# Nanobody design against an (S)-ureidoglycine aminohydrolase cupin domain

The starting design was a 119-residue nanobody (VHH), modelled against a strand-rich surface of an (S)-ureidoglycine aminohydrolase cupin domain-containing protein from Gammaproteobacteria. Nothing here rests on a binding measurement: structures and outcomes alike were computed.

Target sequence: MIKIEKPDPKKLEEIKQWEVWEKEPCTFDHDQQKTESFYIIEGKASLSTDTGINVDISAGNLVTVESGQIVHWHVHETIKKHFRFYD

Starting design: QVQLVESGGGLVQAGGSLRLSCAASGYTSSIARMGWYRQAPGKERELVAGIYLDRSFTYYADSVKGRFTISRDNAKNTVYLQMNSLKPEDTAVYYCAAARDDHGAPGYWGQGTQVTVSS

Structure prediction before any mutation:
């Protein structure tokens, strides 16, 4: 399950306190062992899974990826994101 | 196994400066990210600053931007936190932490060093 939403201003203030990650254009796989939420500050990417999910993400998206899946990333433009993991 | 040892804490007057050091030892070749966190009494531990070791990327909590600088010495596997313009609100135990996954939560923590800023 991959959920994409736009956070309200209160949630965005919380998100701004999360860790930051940056990645240049590339393709990689991420083994999603923990549920993650991340907010795209800038950039563009495509995400896919072996269960047939295919989504495009860009600045302003709050993305939640449930644990237990491998996510295939294709970074088209350098991504900068806030991120947080959940147990 | 990775071990992290902090140093450089102490007592300083408001407006002063301190430089914290974090030396990493053990199986350090797999460390992707290091950072500083702090915890004041009765508060949750919070991010201060982080640095990615495989690229020149650093990030800071809003409360310390412009005052604190994170840096590294790759030859010694050491990360520094230069703390300038210190305020009483910066009083906390400061922890160094490391993550093997540049996208993951920190898995290794130091024991902490006390920083006390007097008014």
């Amino acid at each position: 399950m991959i959920k994409i939403e736009k956070p309200d201003p209160k949630k965005l203030e919380e998100i701004k306190q999360w860790e930051v990650w940056e990645k240049e254009p590339c393709t990689f796989d991420h083994d999603q062992q923990k549920t993650e939420s991340f907010y795209i500050i800038e950039g563009k990417a495509s995400l896919s899974t072996d269960t047939g999910i295919n989504v495009d993400i860009s600045a302003g998206n709050l993305v939640t990826v449930e644990s237990g899946q491998i996510v295939h990333w294709h970074v088209h433009e350098t991504i900068k994101k806030h991120f947080r993991f959940y147990d | 196994q990775v071990q992290l040892v902090e140093s450089g804490g102490g007592l300083v007057q408001a407006g002063g400066s301190l430089r914290l050091s974090c030396a990493a030892s053990g199986y350090t070749s797999s460390i992707a990210r290091m950072g500083w966190y702090r915890q004041a009494p009765g508060k949750e531990r919070e991010l201060v600053a982080g640095i990615y070791l495989d690229r020149s990327f650093t990030y800071y909590a809003d409360s310390v931007k412009g005052r604190f600088t994170i840096s590294r010495d790759n030859a010694k596997n050491t990360v520094y936190l230069q703390m300038n313009s210190l305020k009483p609100e910066d009083t906390a135990v400061y922890y160094c932490a490391a993550a093997r996954d540049d996208h993951g939560a920190p898995g290794y923590w130091g024991q902490g060093t006390q920083v006390t800023v007097s008014s």

Residues are numbered sequentially along each chain, without an antibody numbering scheme. The nanobody's framework and CDR2 lay along the target strand running from E19 to E22. In the framework, Y37 hydrogen-bonded to target E19 and L47 rested against it. In CDR2, Y52 hydrogen-bonded to the backbone of target V20 and leaned on W21, while R55 bonded to the backbone of E22. Binder F57 covered target V20, W21 and E22, and binder Y59 touched E19 and V20, with a hydrogen bond to E19. From CDR3, H103 reached in among target W21, H30 and K81.

Each step made one or more substitutions in the reference, meaning the best design up to that point, and was compared with it.

Step 1. With H103M in CDR3, predicted binding was improved. The histidine had lain against target W21, H30 and K81 and hydrogen-bonded to E36 and K81. Methionine gave up those bonds, stayed with W21 and H30, and reached F28 and W73, while the neighboring binder residue D102 gained a hydrogen bond to target W21. A flexible, nonpolar side chain probably suited this cluster of aromatic rings well enough to outweigh the lost polar contacts. The variant became the reference.

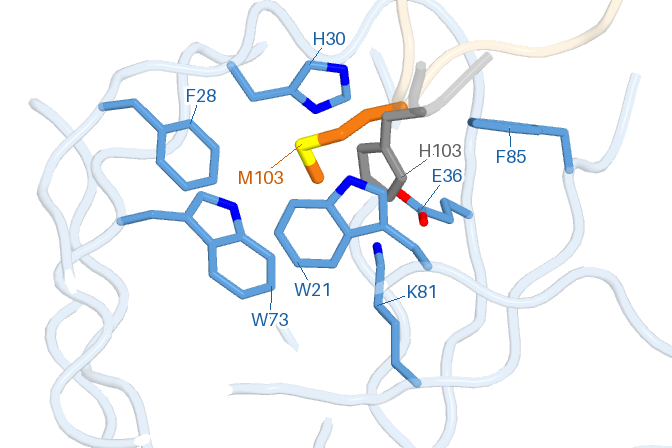
H103M, with the old side chain in gray, the new one in orange and target residues in blue, including W21, F28, H30, E36, W73 and K81. These views use one predicted model apiece and draw its polar contacts as dashes; the text follows the consensus of the predictions, so the two can differ.

Step 2. F57L in CDR2 made predicted binding much weaker. The phenylalanine had spread across target V20, W21 and E22, whereas the leucine variant could not be placed on the target reliably, so its contacts were unknown. Leucine is hydrophobic too, but it is smaller and lacks a flat face, and may have covered the strand less well. The reference kept F57.

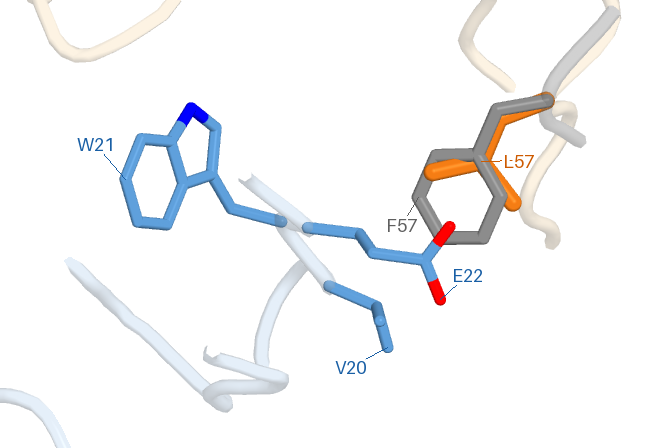
F57L beside target V20, W21 and E22.

Step 3. F57L was combined with A105D and P106L in CDR3, and this design was predicted to bind more tightly. Binder L57 touched target W21 and E22 but no longer V20. D105 kept the alanine's contacts with target K34 and F85 and added a salt bridge to K34, although it also sat near the like charges of E19 and D87. L106, like the proline before it, only grazed target E19, and binder D101 lost a hydrogen bond to target H30. Since F57L alone had done poorly, the CDR3 pair evidently made the difference. The salt bridge was a plausible cause, but this step did not separate it from the removal of the proline. All three substitutions were carried forward.

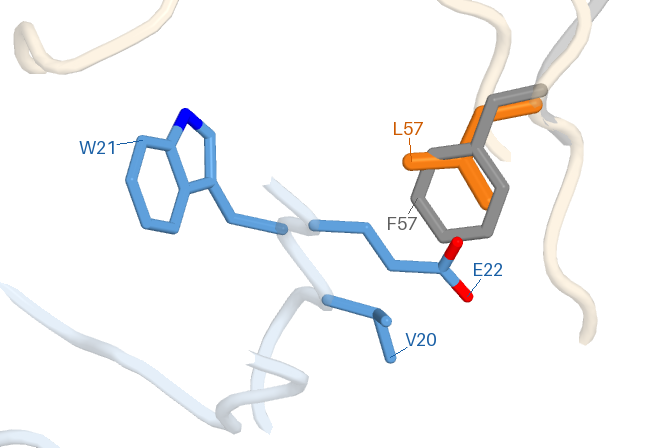
F57L, one of this step's substitutions, with target V20, W21 and E22.

Step 4. Y52F in CDR2 together with D102Y in CDR3 greatly reduced predicted binding. In the reference, binder Y52 had lain against target V20 and W21 and hydrogen-bonded to the V20 backbone, and binder D102 had bonded to W21. The variant had no dependable pose. Phenylalanine lacks the tyrosine hydroxyl, and a tyrosine at 102 replaces a small acid with a bulky ring, so either substitution could have broken a hydrogen bond. Neither was kept.

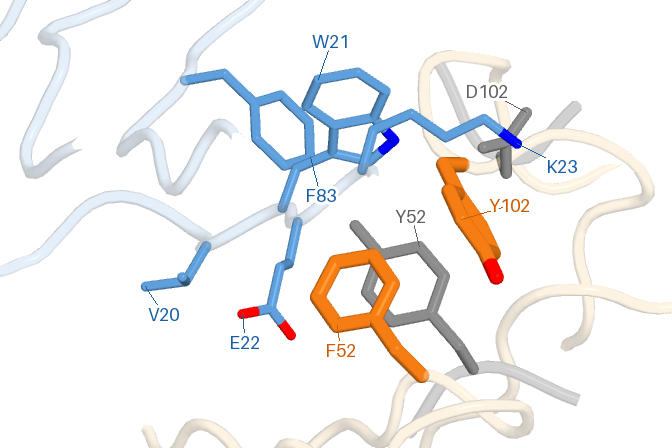
Y52F and D102Y, with target V20, W21, E22, K23 and F83.

Step 5. For R33W in CDR1, L57K in CDR2 and D102L in CDR3, predicted binding was far weaker. Binder R33 had formed a salt bridge with target E19 and rested on F83, L57 had touched W21 and E22, and D102 had bonded to W21. The model gave no trustworthy placement for the variant. Tryptophan cannot form that salt bridge, lysine brings charge to a packing position, and a leucine side chain cannot hydrogen-bond, so the loss could not be assigned to any one of them. The reference stood.

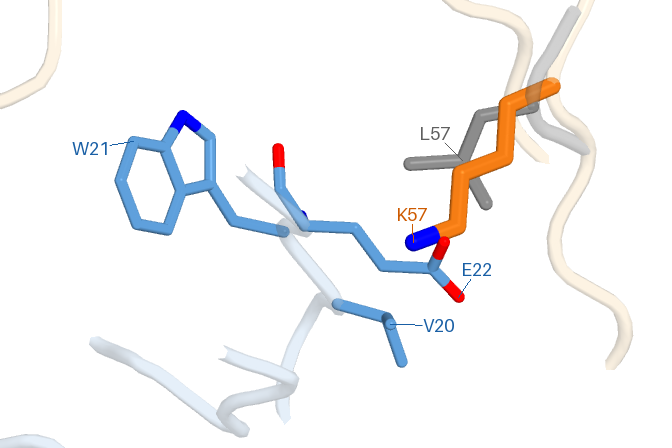
L57K near target V20, W21 and E22, with the variant laid onto the earlier design's pose.

Step 6. The D105E variant was predicted to bind much more weakly. The aspartate had sat against target K34 and F85, forming a salt bridge with K34, and with glutamate the complex became uncertain. The charge was the same and the side chain only one methylene longer, which suggested that reach mattered. A longer acid may have fitted poorly beside K34, or come closer to the target's acidic E19 and D87. D105 was retained.

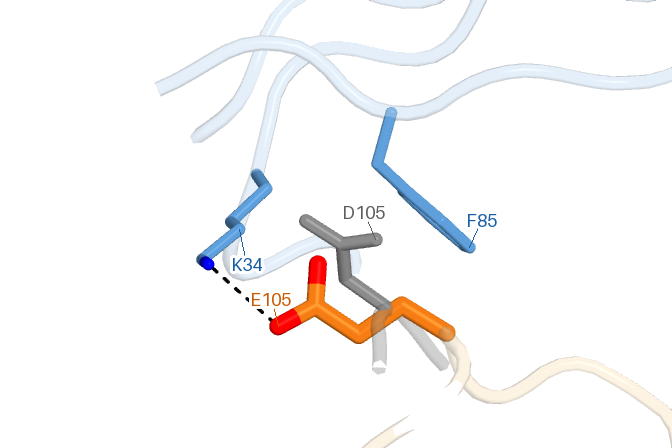
D105E next to target K34 and F85.

Step 7. G104D in CDR3 sharply reduced predicted binding. The glycine had made only marginal contact with target F85, and no reliable pose emerged for the aspartate variant, so the contacts offered little explanation. Glycine needs little room and allows backbone angles that other residues resist, and either property could have mattered between the binder's M103 and D105. The substitution was dropped.

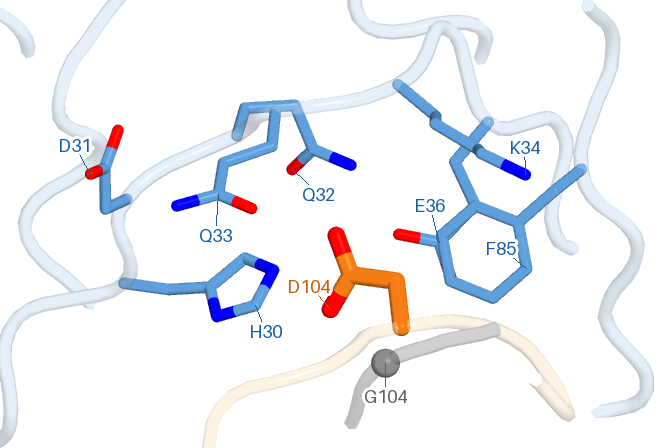
G104D near target H30, Q32, K34, E36 and F85, with the variant superimposed on the earlier design's pose.

Step 8. Predicted binding was also much weaker with Y52L and G104K together. Binder Y52 had supplied a hydrogen bond to the target V20 backbone and ring contact with V20 and W21, while G104 had just brushed F85. The variant's position on the target was unresolved. Leucine removed both ring and hydroxyl, and lysine put a long side chain where there had been none. The result was consistent with a need for glycine at 104, but Y52L could equally have caused it. Both were discarded.

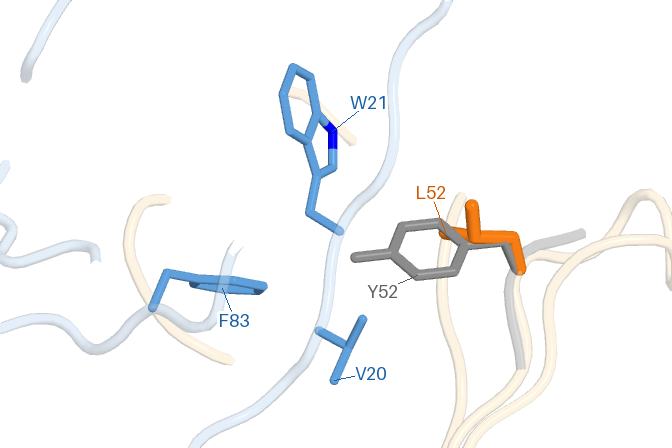
Y52L with target V20, W21 and F83, the variant being laid onto the earlier design's pose.

Step 9. G107D in CDR3 gave stronger predicted binding. Neither the glycine nor the aspartate made steady contact with the target, so the interface did not account for the gain. An indirect effect on the loop's shape or flexibility was possible. This design became the reference.

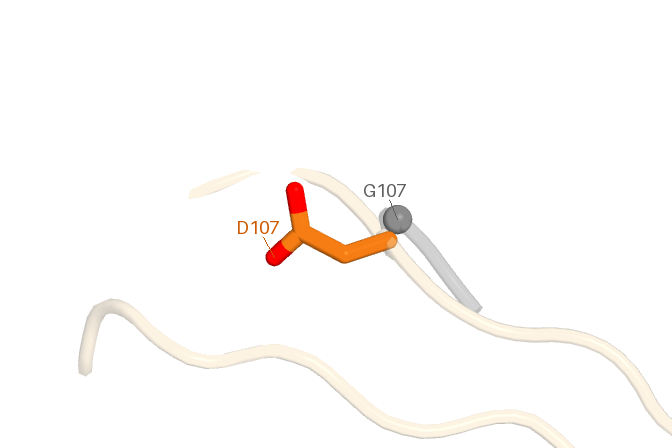
G107D, with no target residue close enough to be drawn.

Step 10. After Y59R in CDR2, predicted binding was greatly reduced. The tyrosine had touched target E19 and V20 and hydrogen-bonded to E19. Arginine might have been expected to pair with that glutamate, but it lost E19 and instead lay against V20 and bonded to its backbone. Elsewhere, binder Y52 lost its own bond to the V20 backbone, R33 lost contact with target F83 and L57 with target W21, while M103 picked up target K81. The arginine appeared to have unsettled the arrangement along the strand. Y59 stayed.

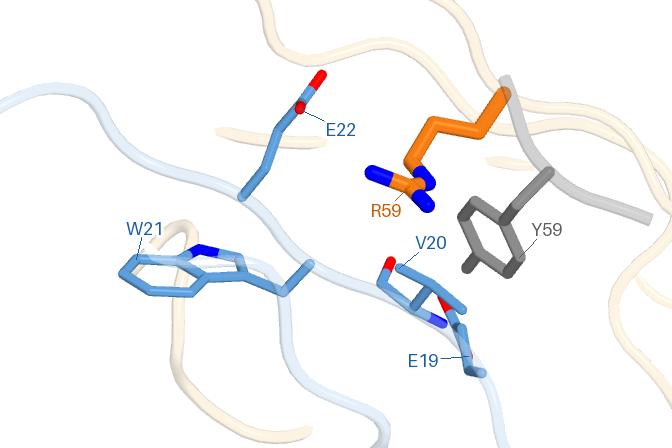
Y59R alongside target E19, V20, W21 and E22.

Step 11. M103W left the nanobody predicted to bind far more weakly. Methionine had nestled among target W21, F28, H30 and W73, but the tryptophan variant could not be positioned with confidence. A large, rigid double ring probably did not fit a space that a slender chain could adapt to. Methionine, which had now outperformed both histidine and tryptophan, was kept.

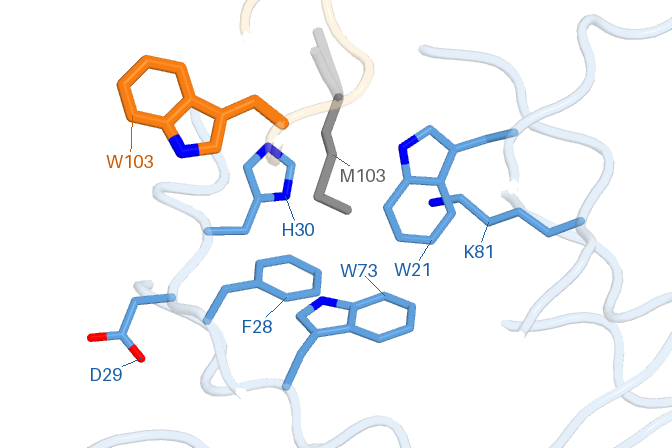
M103W among target W21, F28, H30, W73 and K81.

Step 12. With D105Q, predicted binding was weaker. Glutamine still lay against target K34 and F85 and removed the like-charge pairing with D87, but the salt bridge to K34 was gone. Binder L57 also lost contact with target W21. The attraction to K34 seemed to be worth more than the repulsion from D87 cost, although glutamine's extra length may also have counted. The reference was left as it was.

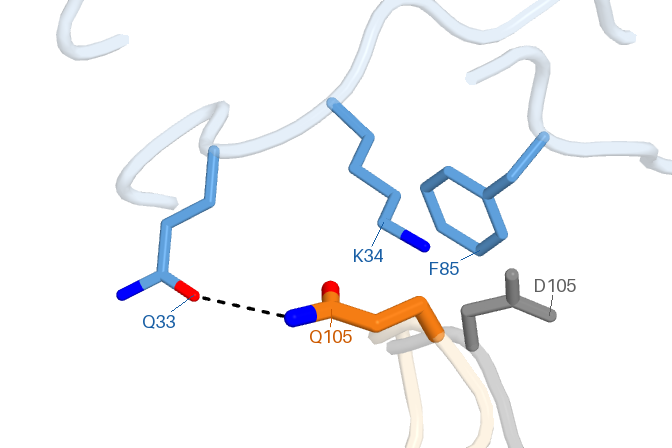
D105Q with target Q33, K34 and F85.

Step 13. D102N caused a large drop in predicted binding. The aspartate had hydrogen-bonded to target W21, and the asparagine variant yielded no credible pose. Asparagine is nearly the same size and can also accept a hydrogen bond, so the carboxylate itself appeared to matter, perhaps as a stronger acceptor or as a support for the loop. This was the first substitution made at 102 on its own, and it was not kept.

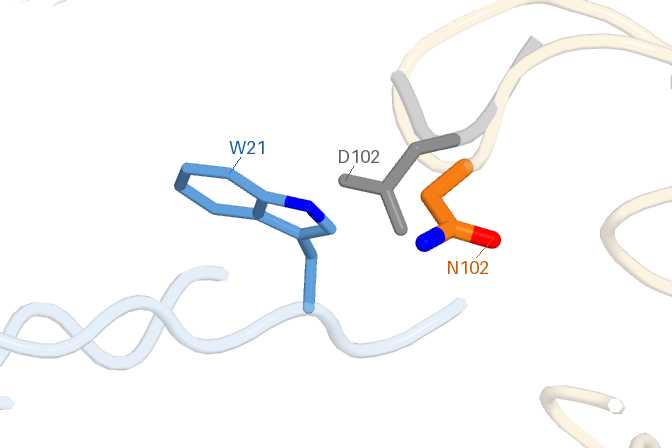
D102N beside target W21.

Step 14. L57F in CDR2 and D101Y in CDR3 together improved predicted binding. Leucine had touched only target W21 and E22, whereas the restored phenylalanine also covered V20 and reached K80. Binder D101 had been in faint contact with target H30, and Y101 had no lasting contact with the target. The broader coverage by the ring was the more visible explanation and agreed with step 2, but a contribution from Y101 could not be excluded. Both substitutions entered the reference.

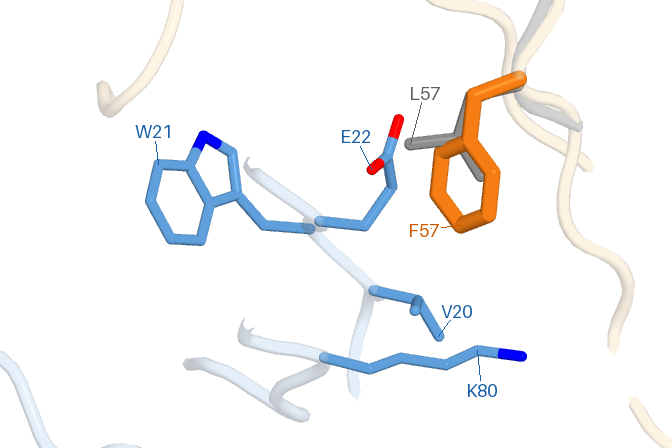
L57F against target V20, W21, E22 and K80.

Step 15. D105A, a return to the starting residue, made predicted binding much weaker. Alanine still touched target F85 but lost both the packing and the salt bridge with K34, and relief from the nearby charge of D87 did not compensate. This isolated the value of D105, which step 3 had introduced alongside other substitutions. Taken with the glutamate and glutamine results, it suggested that the position needed both a negative charge and a short side chain. The aspartate remained.

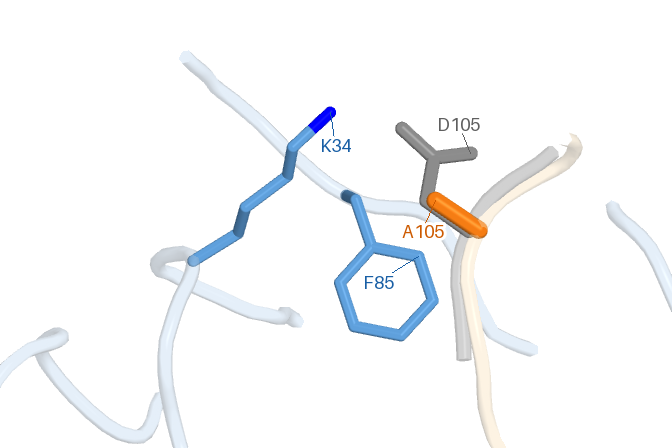
D105A near target K34 and F85.

Step 16. The design carrying Y52S and Y59L in CDR2 was predicted to bind much more weakly. Binder Y52 had bonded to the target V20 backbone and leaned on W21, and binder Y59 had bonded to E19 while touching E19 and V20. The variant had no well-defined pose. Serine keeps a hydroxyl but lacks tyrosine's reach, and leucine has no polar group to offer E19. Both contacts with the strand may have suffered, though the two effects were not separated. Neither substitution was adopted.

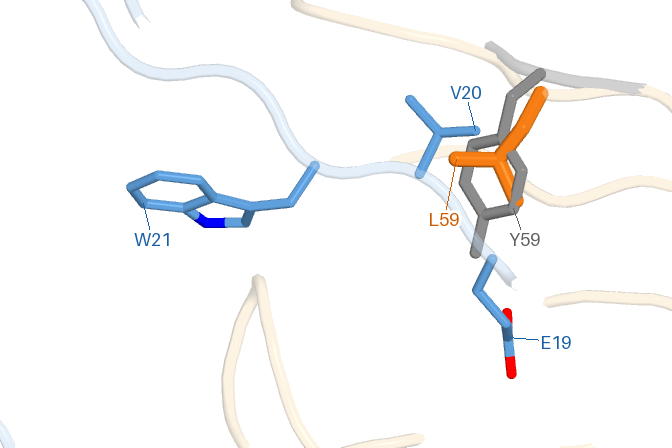
Y59L by target E19, V20 and W21, with the variant placed on the earlier design's pose.

The best design overall was the reference from step 14. It differed from the start by D101Y, H103M, A105D, P106L and G107D, all in CDR3, with position 57 back at phenylalanine. Its predicted binding was far stronger than that of the starting design, and its interface was modelled with confidence.

Final design: QVQLVESGGGLVQAGGSLRLSCAASGYTSSIARMGWYRQAPGKERELVAGIYLDRSFTYYADSVKGRFTISRDNAKNTVYLQMNSLKPEDTAVYYCAAARYDMGDLDYWGQGTQVTVSS

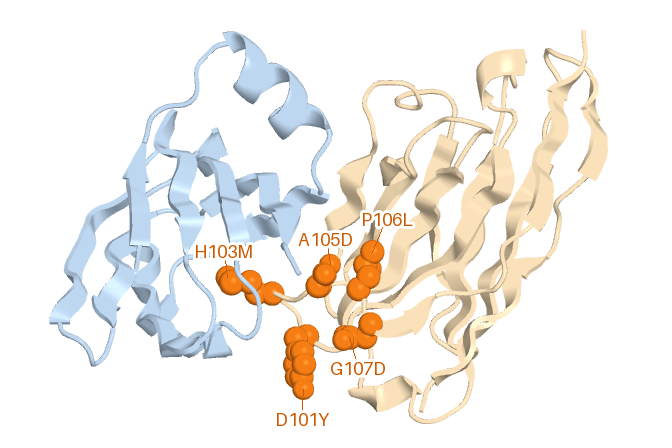
The whole final complex, with the target in pale blue, the binder in pale orange and the side chains that differ from the start as orange spheres.

Along the target's E19 to E22 strand, the predictions favored aromatic side chains and well-placed hydrogen bonds. Target E19 was held by the binder's R33, Y37, L47 and Y59, while binder Y52 and R55 bonded to the strand's backbone. Phenylalanine was preferred at binder position 57, and tyrosine over arginine at 59. Every design that replaced Y52 or R33 fared poorly, though always with other substitutions present, and Y37, L47 and R55 were never varied.

In the binder's CDR3, the predictions favored aspartate at 102 for target W21, and a flexible, nonpolar methionine at 103 for the pocket of W21, F28, H30 and W73, where it also made a backbone hydrogen bond to H30. They favored glycine at 104 and a short acid at 105 to meet target K34 beside F85. Aspartate at 107 helped without steady contact, whereas the separate worth of Y101 and L106 was unknown. They argued against a bulky ring at 103, a charged side chain at 104, and lengthening or neutralizing the acid at 105. Even the conservative substitutions D102N and D105E greatly reduced predicted binding.